A serine at the start of a short helix was the most distinctive residue of this site, offering both its hydroxyl and its backbone for hydrogen bonds beside a longer, partly hydrophobic helix. The target was a bacterial RNHCP domain-containing protein, and the binder a 64-residue, three-helix miniprotein. Every structure and binding outcome here was computed, not measured.

Target sequence: MKLKRKKPKIKHVMTTCSWCGLKIRSEGPIYAIGCKKCPEVDISKYESKVMPVKISTLGKTIWSIVPPADSDARKDGNDFMFTLCSEECGDQLKETLEIEKDLGELILSAKHIY

Starting binder: QGPFFSYSEWLINFLLELPLEKRIKVLKSLEKKMMEKYKDNPEVQKRIRNLFNRIEEKIKELEQ

Predicted structure:
Amino acid sequence: MKLKRKKPKIKHVMTTCSWCGLKIRSEGPIYAIGCKKCPEVDISKYESKVMPVKISTLGKTIWSIVPPADSDARKDGNDFMFTLCSEECGDQLKETLEIEKDLGELILSAKHIY
Amino acid sequence: QGPFFSYSEWLINFLLELPLEKRIKVLKSLEKKMMEKYKDNPEVQKRIRNLFNRIEEKIKELEQ
Repeated sequence: MKLKRKKPKIKHVMTTCSWCGLKIRSEGPIYAIGCKKCPEVDISKYESKVMPVKISTLGKTIWSIVPPADSDARKDGNDFMFTLCSEECGDQLKETLEIEKDLGELILSAKHIY
Repeated sequence: QGPFFSYSEWLINFLLELPLEKRIKVLKSLEKKMMEKYKDNPEVQKRIRNLFNRIEEKIKELEQ
């Protein structure tokens, strides 16, 4: 018998590396990646909460943080964000998100051809 | 359809609506284009191949 996965608490997401899953030390540097959403997507129900992001090329879901709509992070163009323990993990996640974006663009264009 | 858009789930649903012949063409075309875009990155190519293998397996599972 398997339990359904539960939505993690925002504090847990903020203190866990989105790439490797290790705890982010409170006394060390915190790395973050901010992402823009597609204009058609409404994320207002996730403000100040966590939002699941499914990554096709990893076959898993990673949890993001959605800053409040009036926050400086949102004004700077960060619609949702990931926290990481290192620059190396950040580079890996950036590459992964770019692959996901490329896949999405190809899939959407294929809709018109096939 | 929430803010956590999943391209693999969308692709599977789209492919299931296609005749088998077109489904095969679409899958081969998408994998080829992604492999070419990342032709200089063997690690990414492995992830792309694994993704398309998982898509094929899931489609077979759903059609049983």

Replacements always refer to the binder, and the starting design served as the first lead.

The first variant was p.Tyr7Arg + p.Leu51Met. Tyr7, in helix 1, lay against target Glu100, Leu103 and Gly104, while Leu51, in helix 3, touched target Ser56. The pair was predicted to improve binding greatly and became the current lead. Arg7 met Glu100 and Leu103 and hydrogen-bonded to Ser56 through its backbone, while binder Met51 reached Ser56, Thr57 and Leu103. A positive charge near a glutamate and a longer, flexible hydrophobe could each have helped.

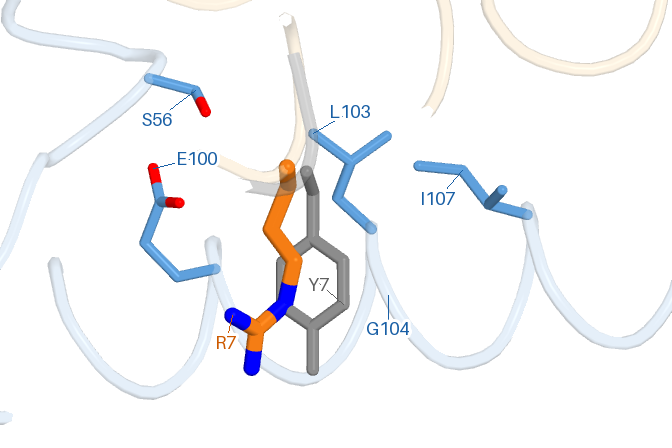
p.Tyr7Arg, with the old side chain gray, the new one orange, and target Ser56, Glu100, Leu103, Gly104 and Ile107 blue. These views use one predicted model apiece and draw its polar contacts as dashes; the text counts only contacts that most of the models share.

Next, p.Arg7Gln removed the charge beside target Glu100 and Leu103. The prediction was essentially unchanged, so Arg7 stayed. Gln7 kept the backbone bond to target Ser56, bonded to the Glu100 backbone and touched Leu103 and Gly104, suggesting that a positive charge was dispensable here.

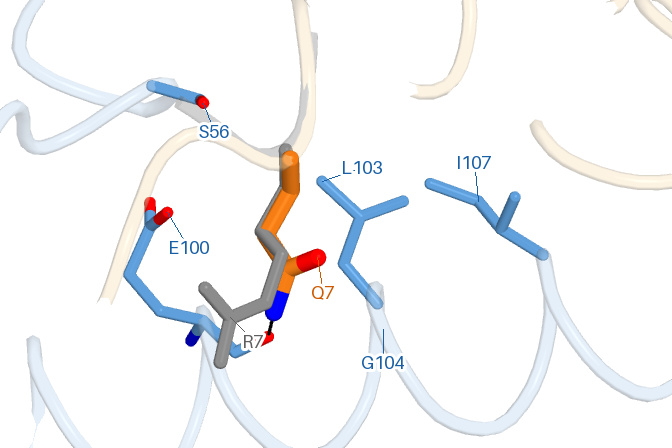
p.Arg7Gln beside target Ser56, Glu100, Leu103 and Gly104.

In helix 3, p.Ile55Val trimmed a residue with no lasting target contact. It outperformed the current lead in silico and was carried forward. Val55 also stayed off the target, but binder Leu18, Leu30 and Phe52 gained contacts with target Tyr114, Ala110 and Leu103, respectively. The smaller side chain may have let the helices settle differently.

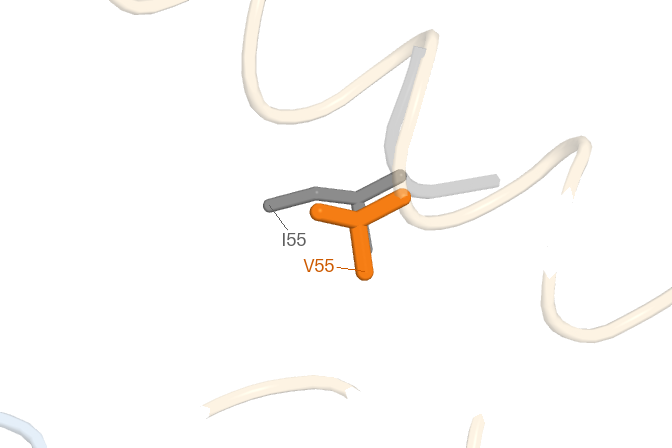
p.Ile55Val, with no target residue near enough to draw.

Then came p.Ser6Asp + p.Trp10Gln + p.Ser29Ile. Ser6, in the N-terminal loop, touched target Lys54; Trp10, in helix 1, covered target Gly104, Ile107, Leu108 and Lys111; and Ser29, in helix 2, had no regular partner. The variant was superior by the score and became the current lead. Asp6 formed a salt bridge with Lys54, which binder Glu9 gave up, and a hydrogen bond to target Ser56. Gln10 retained only Ile107, Ile29 grazed target Tyr114, and binder Phe5 picked up target Met51. The aspartate's bonds offered a plausible explanation, though its effect was not isolated.

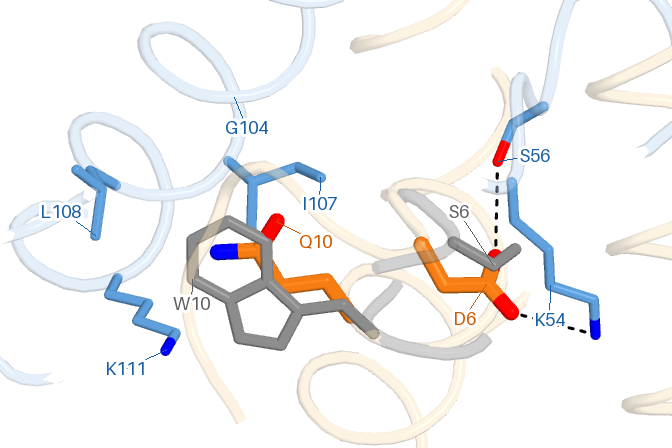
p.Ser6Asp + p.Trp10Gln with target Lys54, Ser56, Ile107 and Lys111.

In p.Ser8Lys + p.Arg47Tyr, both replacements fell on polar contacts. Ser8 bonded to target Ser56 through backbone and side chain, while Arg47, in helix 3, rested on target Leu58 and bonded to Thr96. A large predicted loss followed, and the variant was dropped. Lys8 kept only the backbone bond, and Tyr47 merely brushed target Thr57. Either missing hydrogen bond could have mattered.

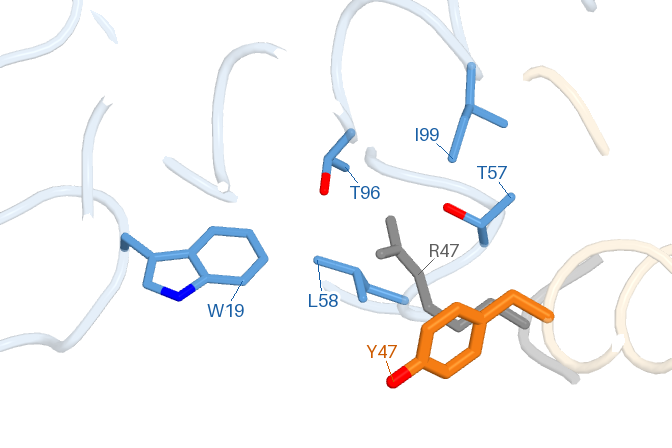
p.Arg47Tyr among target Trp19, Thr57, Leu58, Thr96 and Ile99.

The variant p.Leu18Ile + p.Lys33Leu + p.Arg47Phe altered a loop contact with target Tyr114, a helix 2 contact with Leu106, and the arginine's hold on Leu58 and Thr96. It was far inferior by the score. The new residues still touched Tyr114, Leu106 and Leu58, but the Thr96 bond disappeared, as did binder Phe5's contact with target Met51. Hydrophobic contact apparently could not make up the difference.

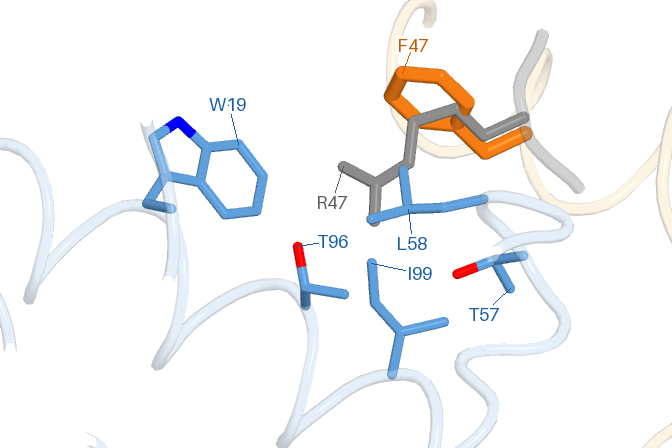
p.Arg47Phe near target Trp19, Leu58 and Thr96.

With p.Phe4Leu + p.Ile29Glu, the changes were to a loop residue lying on target Phe80 and a helix residue skimming target Tyr114. The result was a computational tie, leaving the current lead in place. Leu4 had no stable partner, whereas Glu29 hydrogen-bonded to Tyr114. The effects may have cancelled, or both may have been small.

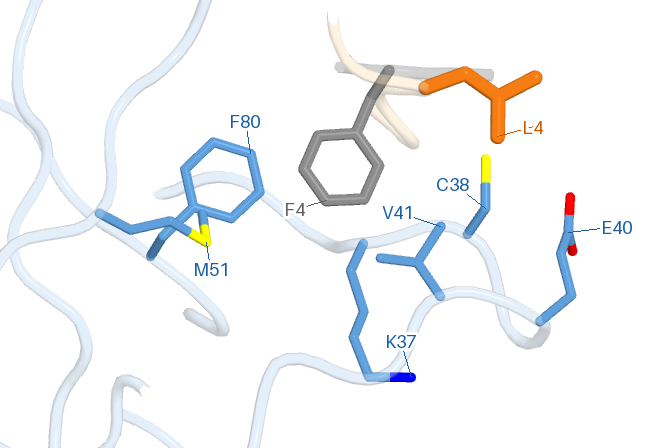
p.Phe4Leu with target Cys38, Val41, Met51 and Phe80.

On its own, p.Phe4Leu again took the aromatic ring away from target Phe80. It was expected neither to help nor to hurt, and was not kept. This time Leu4 settled against target Leu97 and Glu100, which suggested a mobile N-terminus with little dependence on any one patch.

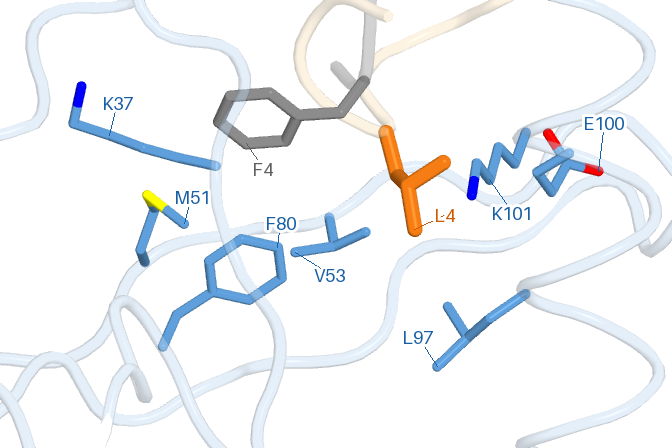
p.Phe4Leu with target Phe80, Leu97 and Glu100.

The pair p.Gly2Asn + p.Ile48Leu involved glancing contacts, Gly2 with target Val41 and Ile48, in helix 3, with target Ile99. Predicted binding held level, and the current lead stood. Asn2 found no steady partner, and Leu48 only skimmed target Thr57 and Ile99. Both positions seemed peripheral, although binder Phe5 and Met51 lost some packing.

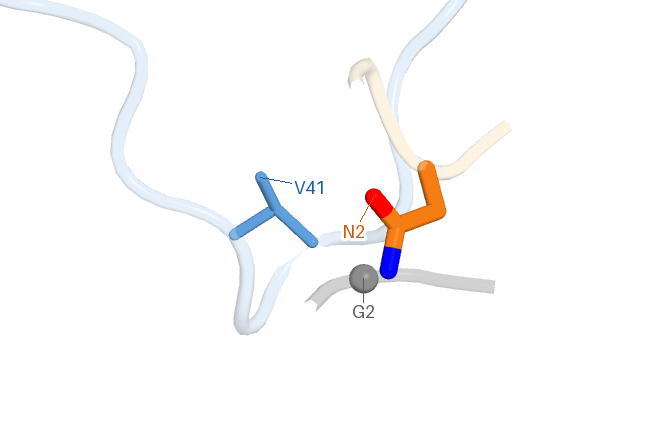
p.Gly2Asn near target Val41, with the old binder laid onto the new pose.

In p.Asp6Glu + p.Leu11Ala + p.Arg47Gln, the original residues engaged separate parts of the target: Asp6 held Lys54 and Ser56, Leu11 in helix 1 met Ile107, and Arg47 met Leu58 and Thr96. The combination was predicted to impair binding severely. No reliable placement of the binder emerged, so new contacts could not be read. Disturbing several anchors together may have been too much.

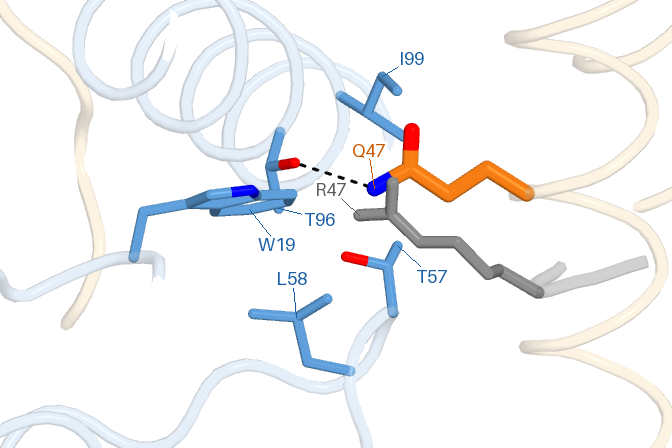
p.Arg47Gln with target Thr57, Leu58 and Thr96.

Next was p.Phe5Leu + p.Ile29Val, where loop residue Phe5 had leaned on target Met51 and Ile29 had just reached target Tyr114. It performed on a par with the current lead in silico and was set aside. Leu5 grazed target Glu40 and Val41, and Val29 remained at the fringe of Tyr114, so the Phe5 contact looked expendable.

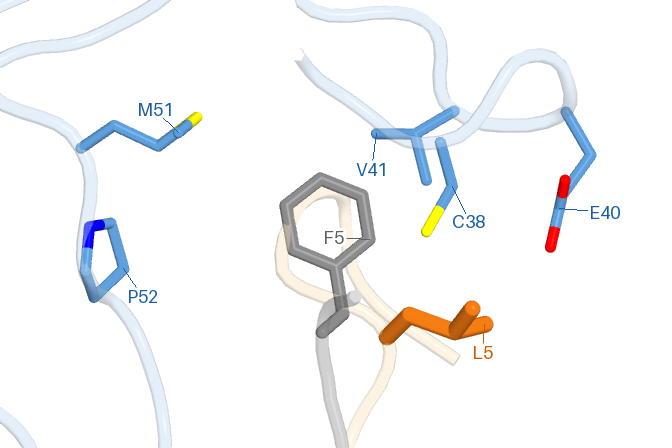
p.Phe5Leu beside target Glu40, Val41 and Met51.

Both parts of p.Arg47Lys + p.Phe52Ile lay in helix 3, where Arg47 contacted target Leu58 and Thr96 and Phe52 touched target Leu103. The variant underperformed heavily in silico. Lys47 made only faint contacts around target Trp19, Thr57 and Thr96, Ile52 lost Leu103, and binder Arg7 and Ser8 lost their backbone bonds to target Ser56. Lysine keeps arginine's charge but lacks its broad hydrogen-bonding group, which may have mattered, as may the missing ring at position 52.

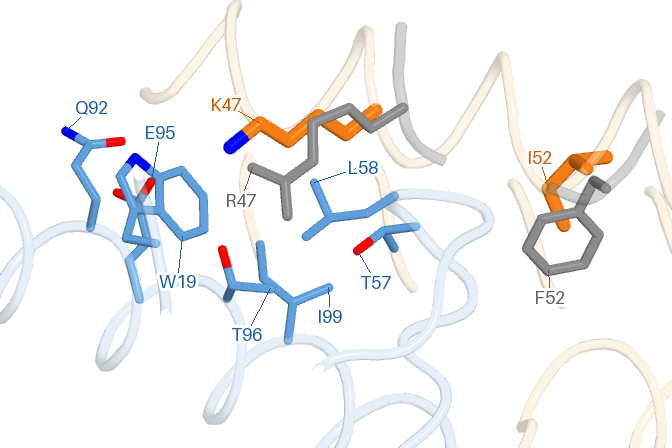
p.Arg47Lys + p.Phe52Ile with target Trp19, Thr57, Gln92, Glu95 and Thr96.

The single replacement p.Leu18Lys put a charge where leucine had rested on target Tyr114. It was neutral by the score and was not adopted. Lys18 still lay against the tyrosine and added a bond to its backbone, while binder Ile29 also closed in. Lysine's long aliphatic stem probably stood in for leucine.

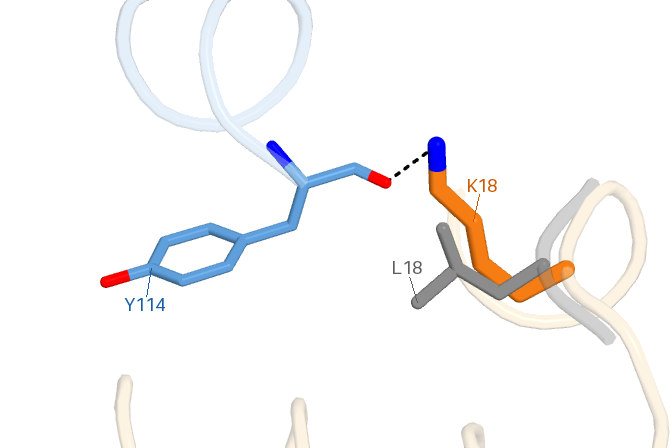
p.Leu18Lys next to target Tyr114.

The variant p.Asp6Gly + p.Leu11Ile + p.Phe14Pro changed the partner of target Lys54 and Ser56, along with helix 1 residues facing target Ile107 (Leu11) and Ala110 and Lys111 (Phe14). It was expected to hurt binding badly. The binder shifted: Gly6 scarcely reached Lys54, Pro14 left the target, and Leu30 lost Ala110, although Ile11 kept Ile107. Proline lacks the amide hydrogen a helix needs, so distortion may have compounded the loss of the salt bridge.

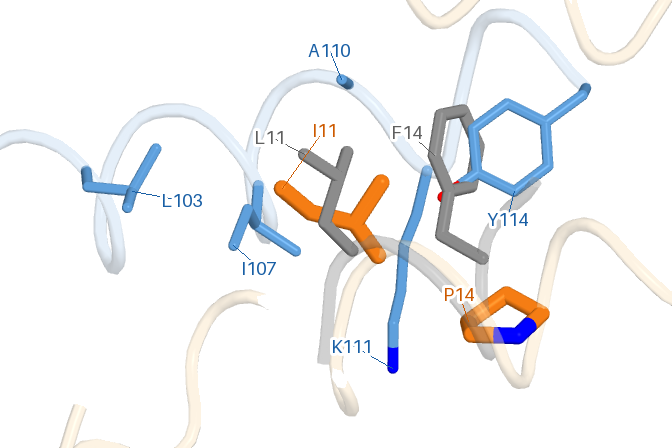
p.Leu11Ile + p.Phe14Pro opposite target Ile107, Ala110 and Lys111.

In p.Gly2Thr + p.Asp6Glu + p.Arg54Gln, Gly2 had brushed target Val41, Asp6 had bonded to target Lys54 and Ser56, and binder Arg54, in helix 3, had bonded to the Ser56 backbone. There was no clear predicted gain or loss, and the current lead remained. Thr2 and Gln54 made no lasting contacts, and Glu6 simply lay against Lys54. A new backbone-to-backbone bond between binder Phe4 and target Lys54 may have offset the lost polar links.

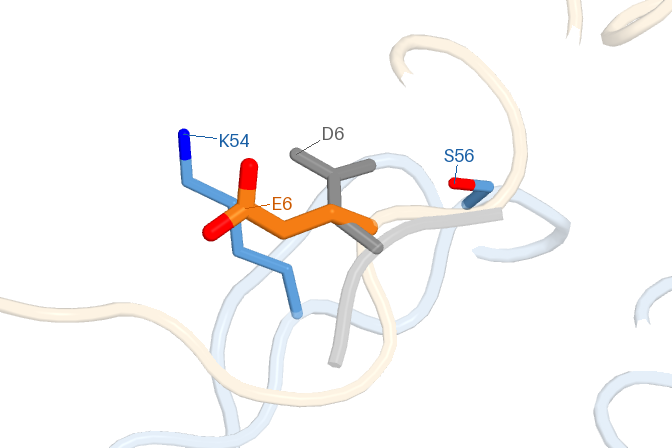
p.Asp6Glu beside target Lys54 and Ser56.

Along the target's C-terminal stretch, p.Phe14Met + p.Leu18Met + p.Leu30Ala replaced the residues covering Ala110 and Lys111 (Phe14), Tyr114 (Leu18), and Leu106 and Ala110 (Leu30). The predicted loss was large. Met14 kept only Ala110, Ala30 kept only Leu106, and Met18 disengaged as binder Lys22 took over at Tyr114. Thinner hydrophobic coverage was the likely cause.

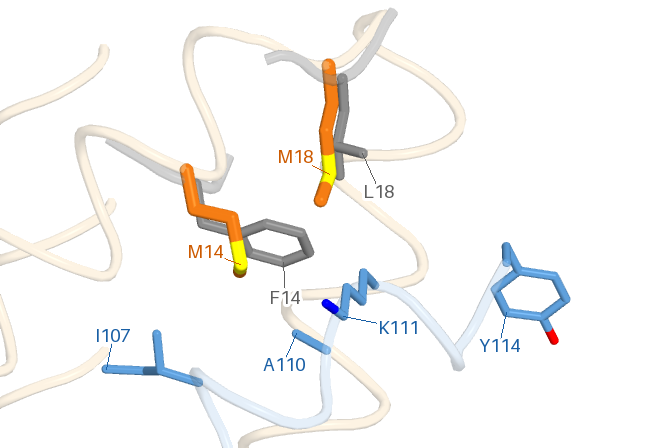
p.Phe14Met + p.Leu18Met with target Ala110, Lys111 and Tyr114.

The pair p.Ile29Pro + p.Arg47Lys altered the light touch on target Tyr114 and the contacts with target Leu58 and Thr96. By the score it was greatly inferior. The binder could not be placed with confidence, leaving no contacts to interpret. A proline within helix 2 and the loss of arginine were both plausible causes.

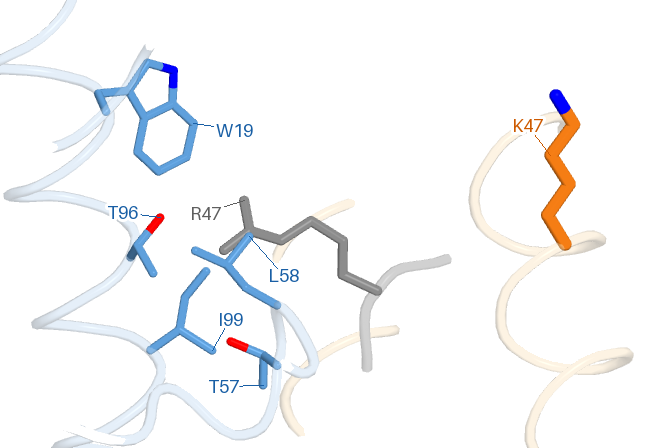
p.Arg47Lys, laid onto the earlier design's pose, near target Leu58 and Thr96.

Made alone, p.Arg47Phe exchanged the side chain touching target Leu58 and Thr96 for an aromatic ring. It underperformed the current lead in silico. Phe47 preserved the Leu58 contact but could not bond to Thr96, suggesting that arginine's polar end mattered. The loss was smaller than when p.Leu18Ile + p.Lys33Leu accompanied it, so those probably carried a cost of their own.

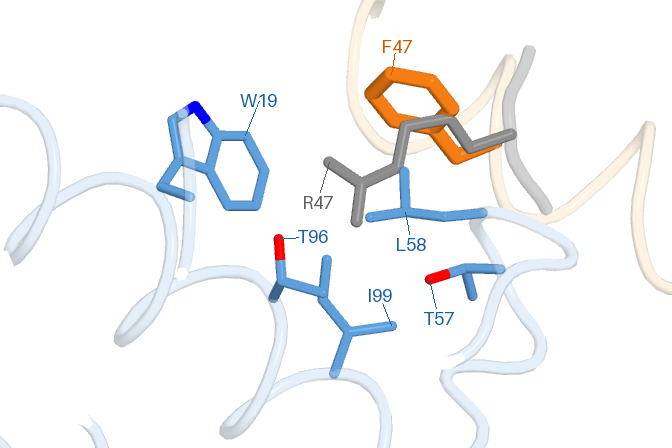
p.Arg47Phe among target Trp19, Thr57, Leu58, Thr96 and Ile99.

The best design overall was therefore the fourth variant, which had accumulated p.Ser6Asp + p.Tyr7Arg + p.Trp10Gln + p.Ser29Ile + p.Leu51Met + p.Ile55Val. It far outperformed the start in silico, and its interface was confidently predicted.

Final binder: QGPFFDRSEQLINFLLELPLEKRIKVLKILEKKMMEKYKDNPEVQKRIRNMFNRVEEKIKELEQ

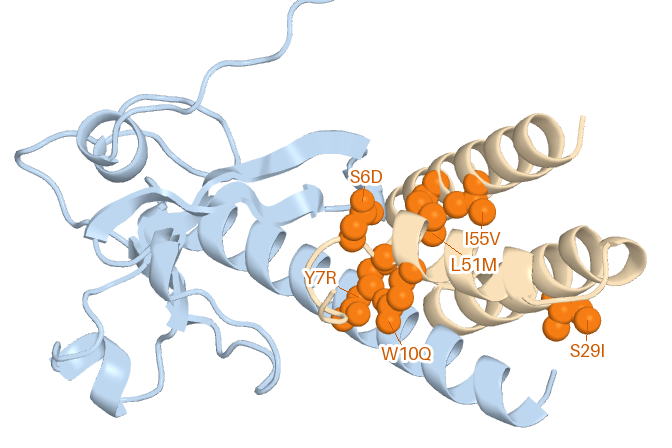
The whole final complex, with the target pale blue, the binder pale orange and side chains differing from the start as orange spheres.

For this target, the predictions favored polar anchors beside a well-covered hydrophobic helix. Around target Lys54 and Ser56, that meant binder Asp6, Ser8 and the backbone of position 7, where arginine and glutamine both served, with flexible Met51 nearby and the smaller Val55 away from the interface. Position 47 favored arginine, reaching target Leu58 and Thr96. Every variant lacking it fared worse, though only phenylalanine was tested alone.

Along target Leu103 to Ala110, the preferred designs kept substantial hydrophobes at binder positions 11, 14, 30, 34 and 52, with Lys37 and Tyr38 bonding to target Asp102, although none of these was varied singly. Binder positions 2, 4, 5 and 29 were more forgiving, and position 18 accepted lysine. The predictions argued against prolines in the helices, shrinking the hydrophobic face, and giving up the Thr96 hydrogen bond for packing alone.